# Substitutions in a minibinder against a carrier domain protein

The starting design was a helical minibinder of 88 residues, modelled against a carrier domain-containing protein from a Verrucomicrobiota bacterium.

Target sequence: MELVVNAVADERGTQEIKGRIRQFVAQTLLFNEQDYPFENADSFLQKGVIDSLGVVELVTFVSQEFGVQVNPSEVTPENFDSVDQLAGYIHRKLAQERGGNCAGS

Starting binder: SNAYLNLVNTIMSILRWVRRSYEARGLKGVSAVALRFMRALEKAARRFLRAHRRGDEERQEEVIREIEELPEKYRPERAEELAEAAAA

This is the structural model for those sequences.
């Protein structure tokens, strides 16, 4: 029961994080008030969704909006290069924040 | 401070990732404003790292302020670039 409840809470929290990422990218980085026009799995950089300025502002957004500490070793395509990957990264960091974990890539 | 070094090393990681991605697909679809921003950011980050190696705390603080201001300096140009593309 406790594991099932935690799994549901984790999935709901991840969906909320994805929504906030989509909104930020669409409205603030793309200056588009309509819905995010790409798929959650689309690569930010390889699909040209955002650029170098956008990535810097995205990392700043993650740090400030969610209060997570982003370490240099964690800035990788596996964590940052799509809505899906970034939401998963943020969700894991929020779960680990009290431990101060600086695990490598 | 260690917080400043973490910020600059994070920036260096971003730049490595972005450079690899642009090289893999060429420069297709890359904004001219974004390219200028990337070069300015890289230069400032390297200046910070040199000051850090020398133990020059005052210079480190000066450069970190420049780094923190760079997105704000380029954002209006990027916004105008996107608005012009949407109008075309």

Binder helix 1 lay along a largely nonpolar target surface, with I14 against V55, V56 and V59, and W17 among L45, V55, V75, P77, F80 and D81. Helix 2 covered target D51, S52, L53 and V56. Helix 3 reached target F31 and formed salt bridges from binder R75 and R78 to target E57 and D51, respectively.

All structures and binding effects described here were computed, not measured. Each mutant was compared with the parent sequence, meaning the best design up to that point.

## 1. I14->V and A34->F

Together, I14->V in helix 1 and A34->F in helix 2 were predicted to impair binding severely. The mutant could not be placed reliably on the target. Valine shortened a nonpolar side chain, while phenylalanine added bulk beside target D51 and S52. Either could have been responsible, and neither was kept.

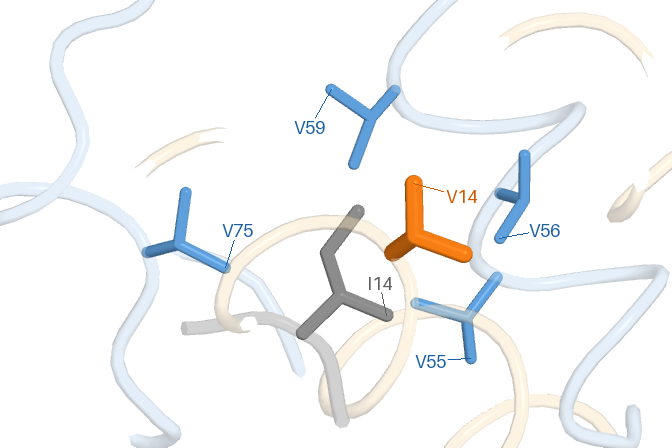
I14->V laid onto the parent's pose, with the old side chain gray, the new one orange and target V55, V56, V59 and V75 blue. Throughout, dashed lines are the polar contacts of just the one model drawn; the description keeps to bonds found in a majority of the models.

## 2. V18->L

Predicted affinity decreased with V18->L in helix 1. Leucine still met target L45, S52 and V55, but binder S21 left target L45 and binder Y22 lost its hydrogen bond to the S52 backbone. Although binder R25 gained packing against L45, the longer side chain may have displaced its neighbors. Valine stayed.

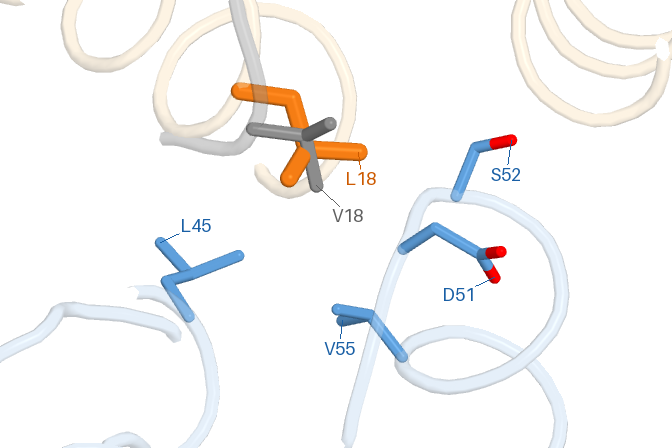
V18->L beside target L45, D51, S52 and V55.

## 3. P71->V

The helix 3 substitution P71->V was predicted to be harmful. Proline had only grazed target L53, V56 and E57. Valine settled against L53, but binder R78 lost its contact there, so the mutant may simply have traded away a more useful interaction. Proline was retained.

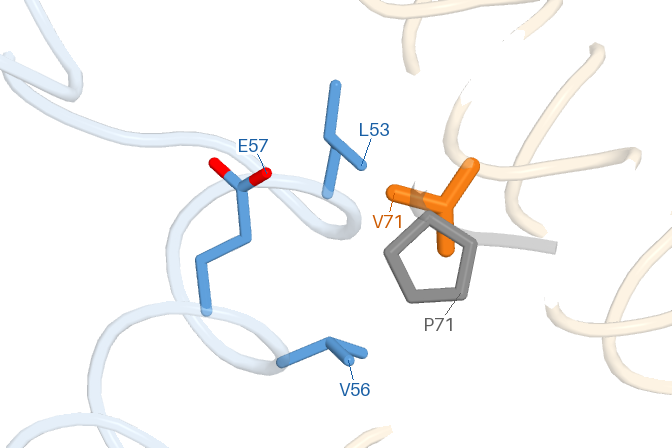
P71->V near target L53, V56 and E57.

## 4. W17->L

W17->L in helix 1 was predicted to diminish binding sharply and was discarded. Of the broad target pocket that tryptophan had occupied, leucine reached only P77. A new hydrogen bond from binder T10 to the target V70 backbone apparently could not make up for the uncovered surface.

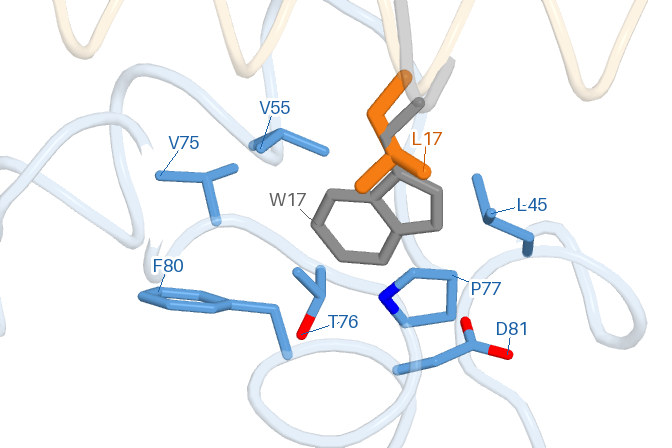
W17->L among target L45, V55, V75, P77, F80 and D81.

## 5. V18->E

With V18->E, predicted affinity decreased steeply, and no dependable complex emerged. Valine had rested against target L45, S52 and V55. Burying a carboxylate there, close to acidic target D51, would probably be costly. The parent sequence stood.

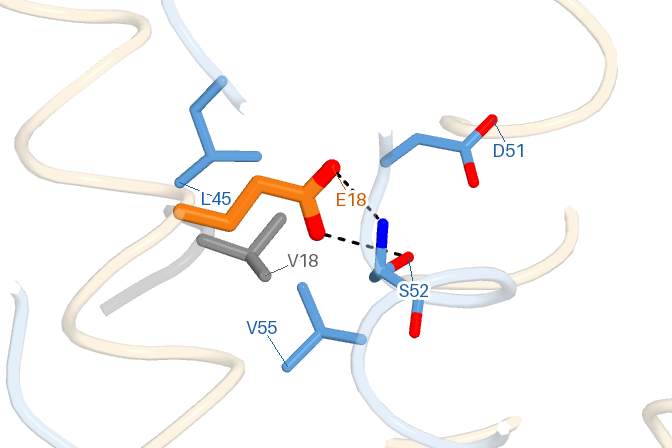
V18->E with target L45, D51, S52 and V55.

## 6. W17->F

W17->F was predicted to be very harmful and was dropped. Phenylalanine kept target L45, V55 and P77 and touched T76, but missed V75, F80 and D81. Binder Y22 and R25 also lost their hydrogen bonds to the target backbone. A single aromatic ring seemed too small to span this pocket.

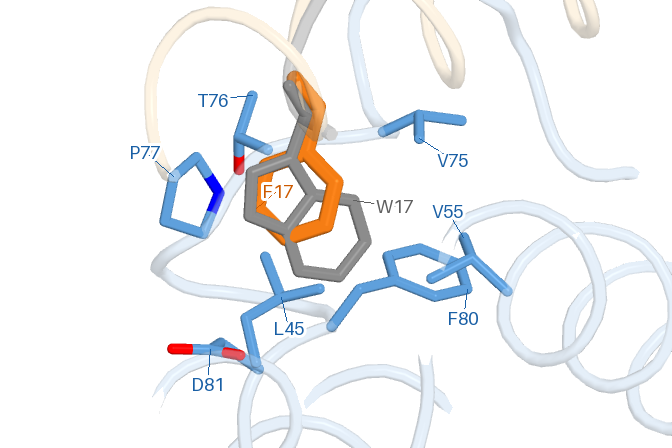
W17->F among target L45, V55, T76, P77, F80 and D81.

## 7. T10->D

The substitution T10->D in helix 1 was predicted to impair binding greatly. Threonine had sat loosely by target V59, V70, N71, P72 and V75, whereas aspartate met P72 and S73 in a shifted pose. Other contacts formed, but binder N9 left target P72, S13 lost its hydrogen bond to that residue's backbone, and I14 left target V56. The charge may have been avoiding a mostly nonpolar patch. Threonine remained.

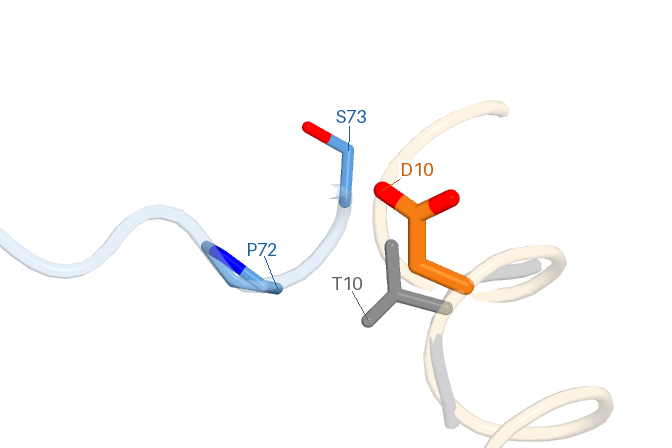
T10->D near target P72 and S73, with the old binder laid onto the new pose.

## 8. A79->I

A large decrease in predicted affinity followed A79->I in helix 3, so it was rejected. Alanine had rested against target F31, and the mutant had no trustworthy pose. A bulky, branched side chain may not have fitted so close to that ring.

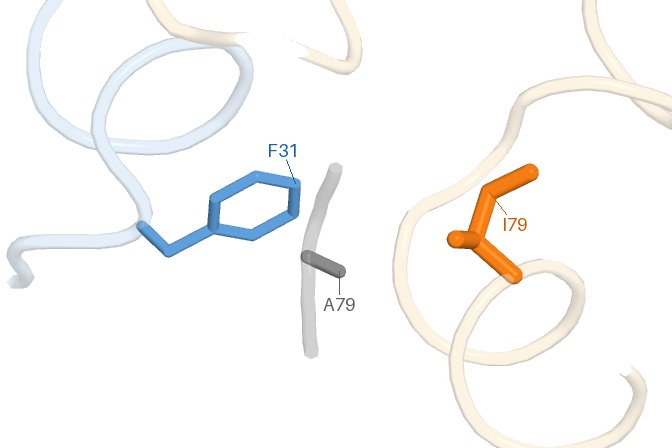
A79->I laid onto the parent's pose beside target F31.

## 9. I14->T

I14->T was predicted to diminish binding and was not adopted. Threonine kept target V55 but no longer reached V56 or V59. It also brought a hydroxyl group among valines, whose side chains offered no hydrogen bond in return for the water it would have to shed.

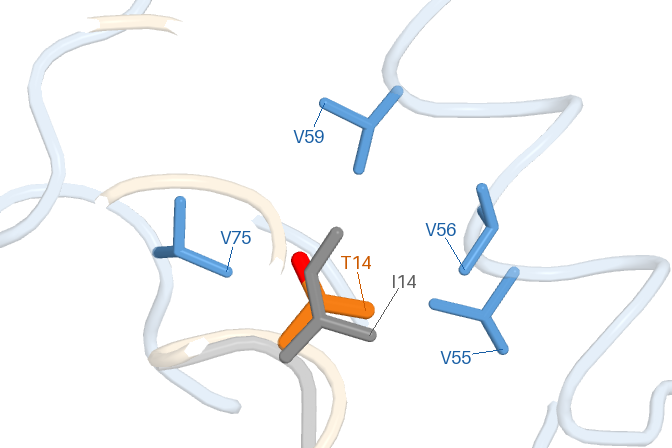
I14->T facing target V55, V56, V59 and V75.

## 10. L82->Y

Predicted affinity decreased when helix 3 carried L82->Y. Tyrosine preserved leucine's contact with target F31, added L30 and hydrogen-bonded to E33. Other helix 3 residues gained packing too, while binder S21 left target L45. These contacts did not readily explain the outcome, and leucine stayed.

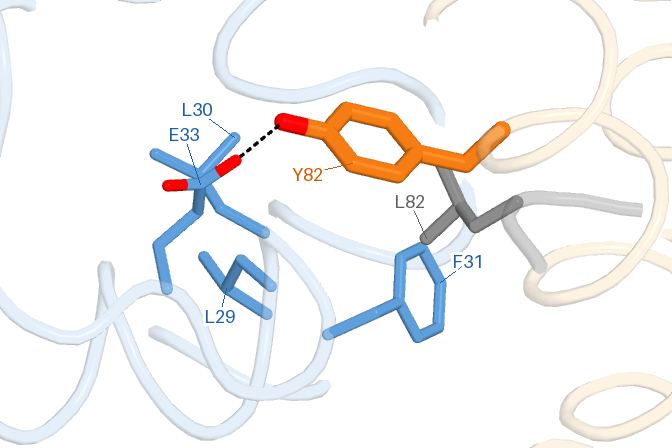
L82->Y near target L29, L30, F31 and E33.

## 11. T10->E

T10->E was predicted to be highly harmful and was set aside. No convincing arrangement with the target was found. As with aspartate, the likely problem was a negative charge beside target V59, V70, P72 and V75, which a longer side chain did not solve.

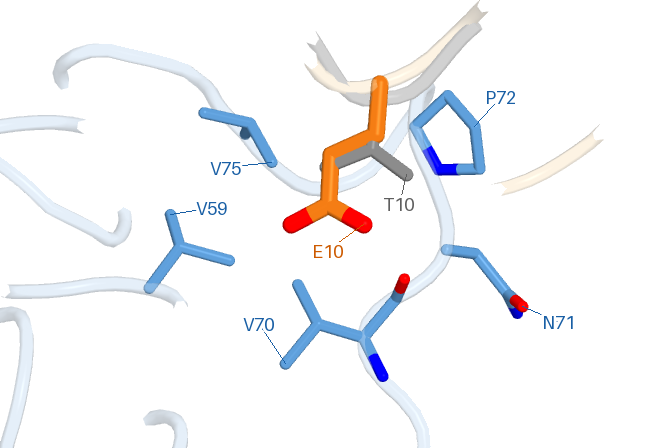
T10->E by target V59, V70, N71, P72 and V75.

## 12. I14->N

The I14->N mutant showed a large decrease in predicted affinity, leaving the parent sequence unchanged. Its position on the target was uncertain. Together with the threonine result, this suggested that polar groups were poorly suited to the surface formed by target V55, V56 and V59.

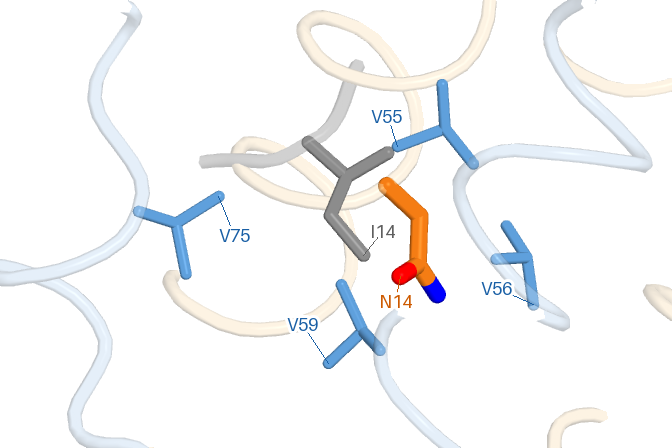
I14->N laid onto the parent's pose, facing target V55, V56, V59 and V75.

## 13. T10->I and Y22->R

Combining T10->I and Y22->R in helix 1 was predicted to impair binding. Isoleucine made closer contact than threonine with target V59, V70, P72 and V75. Arginine exchanged tyrosine's hydrogen bond to the target S52 backbone for a salt bridge with D51, and binder V18 left target V55. The effects of the two substitutions could not be separated, and neither was carried forward.

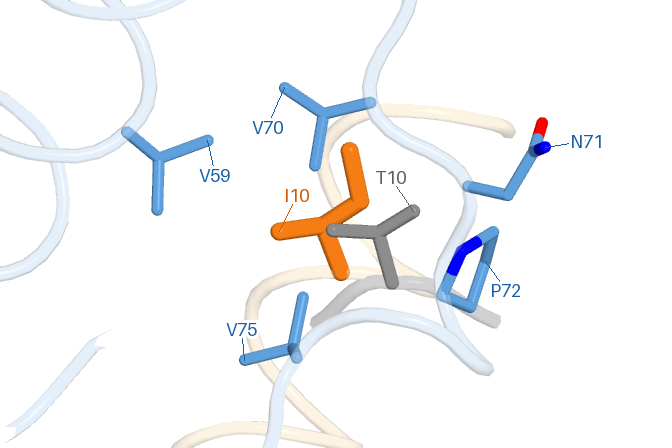
T10->I among target V59, V70, N71, P72 and V75.

## 14. R75->H

R75->H in helix 3 was predicted to diminish binding drastically, and the mutant found no reliable pose. Histidine is shorter than arginine and mostly uncharged at neutral pH, so it probably could not sustain the salt bridge to target E57. Arginine was kept.

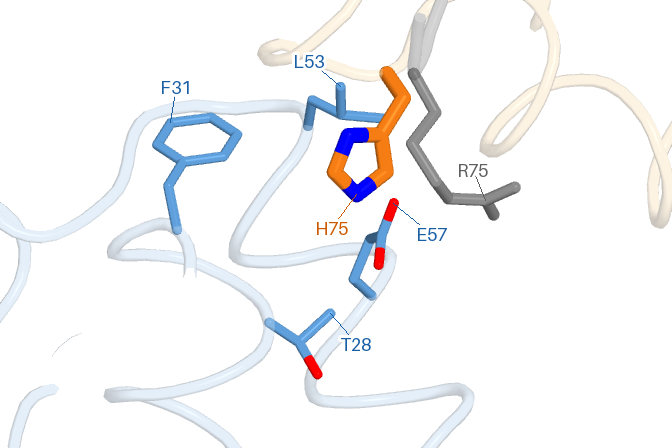
R75->H near target T28, F31, L53 and E57.

## 15. W17->Y

For W17->Y, predicted affinity decreased markedly, and tryptophan was retained. Tyrosine touched target L45 and P77 and hydrogen-bonded to D81, but lost V55, V75 and F80. The polar contact appeared to be a poor exchange for the coverage of tryptophan's fused rings.

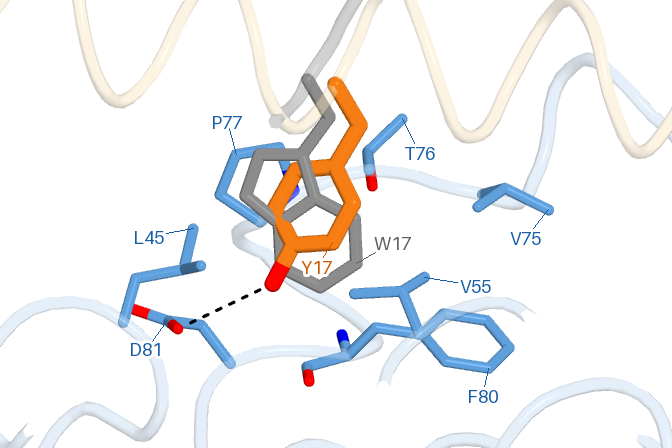
W17->Y among target L45, V55, V75, P77, F80 and D81.

## 16. L7->F and S13->A

The helix 1 pair L7->F and S13->A was predicted to improve binding, and this mutant became the parent sequence. Neither residue at position 7 touched the target consistently. Alanine gave up serine's hydrogen bond to the target P72 backbone but stayed against P72 and V75, while binder P71 gained contact with target L53. Alanine favors helices and may have suited this nonpolar spot, though neither substitution was tested alone.

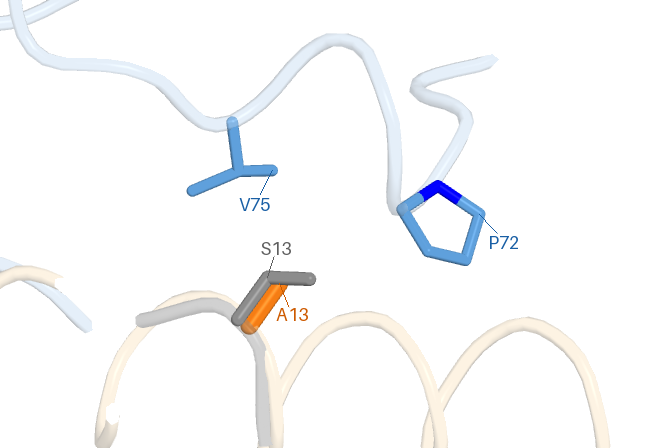
S13->A beside target P72 and V75.

## 17. I14->A

I14->A was predicted to boost binding and joined the parent sequence. Alanine touched only target V55, giving up V56 and V59. Elsewhere, binder T10 gained contact with target V70, L15 with S52, and W17 with I50, while A13 lost packing on V75 and R78 on D51. A small side chain may have let helix 1 settle better without burying a polar group, as threonine or asparagine would have.

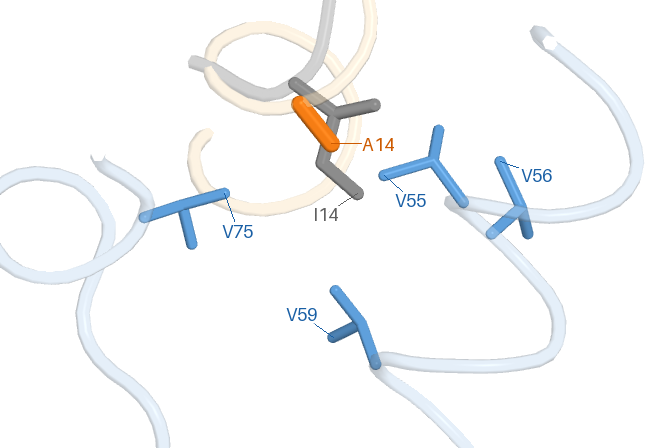
I14->A facing target V55, V56, V59 and V75.

## 18. V18->L

On the updated parent sequence, V18->L was predicted to be harmful. Leucine matched valine's contacts with target D51, S52 and V55, but binder S21 again lost target L45. The repeated loss suggested that there was little room for extra length here, and valine stayed.

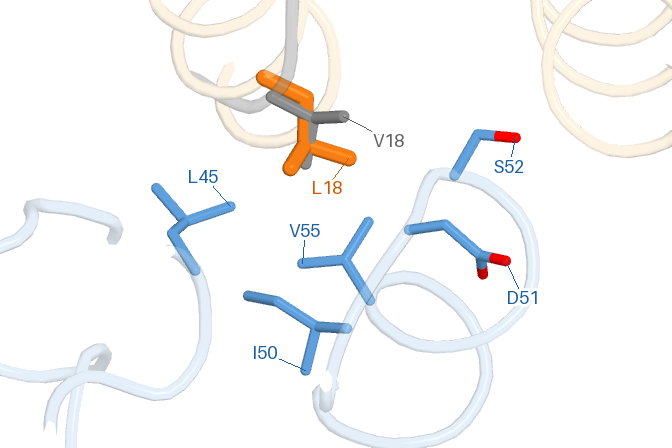
V18->L beside target L45, I50, D51, S52 and V55.

## The final design and what the predictions favored

The best design carried L7->F, S13->A and I14->A. It had a confidently modelled interface, and its predicted affinity was far above that of the starting design.

Final binder: SNAYLNFVNTIMAALRWVRRSYEARGLKGVSAVALRFMRALEKAARRFLRAHRRGDEERQEEVIREIEELPEKYRPERAEELAEAAAA

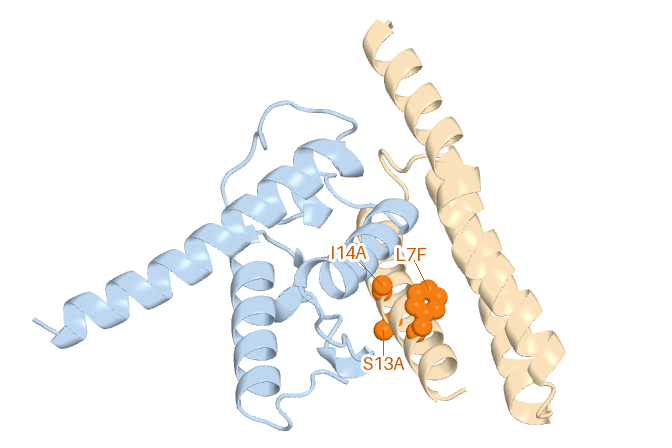
The whole final complex, with the target pale blue, the binder pale orange and the side chains that differ from the start shown as orange spheres.

On helix 1, the predictions favored tryptophan at binder position 17, spanning target L45, I50, V55, P77, F80 and D81. Leucine, phenylalanine and tyrosine all fell far short. Around target V55, they favored compact nonpolar side chains, with alanine at binder position 14 and valine at 18. Alanine at 13, against target P72, was favored only in company with F7.

Helix 2 covered target D51 through V56, using binder A34, F37, M38 and L41, though none was varied alone. On helix 3, the predictions favored a long, positive side chain at 75 for target E57, alongside the untested R78 salt bridge to target D51. They also preferred alanine at 79 and leucine at 82 against target F31.

The substitutions to avoid were acidic residues at binder positions 10 and 18, polar ones at 14, valine at 71, and added bulk at 18, 79 or 82. Extra contacts alone did not ensure better predicted binding. This target appeared to favor one large aromatic anchor, with small nonpolar neighbors that let the helix sit comfortably.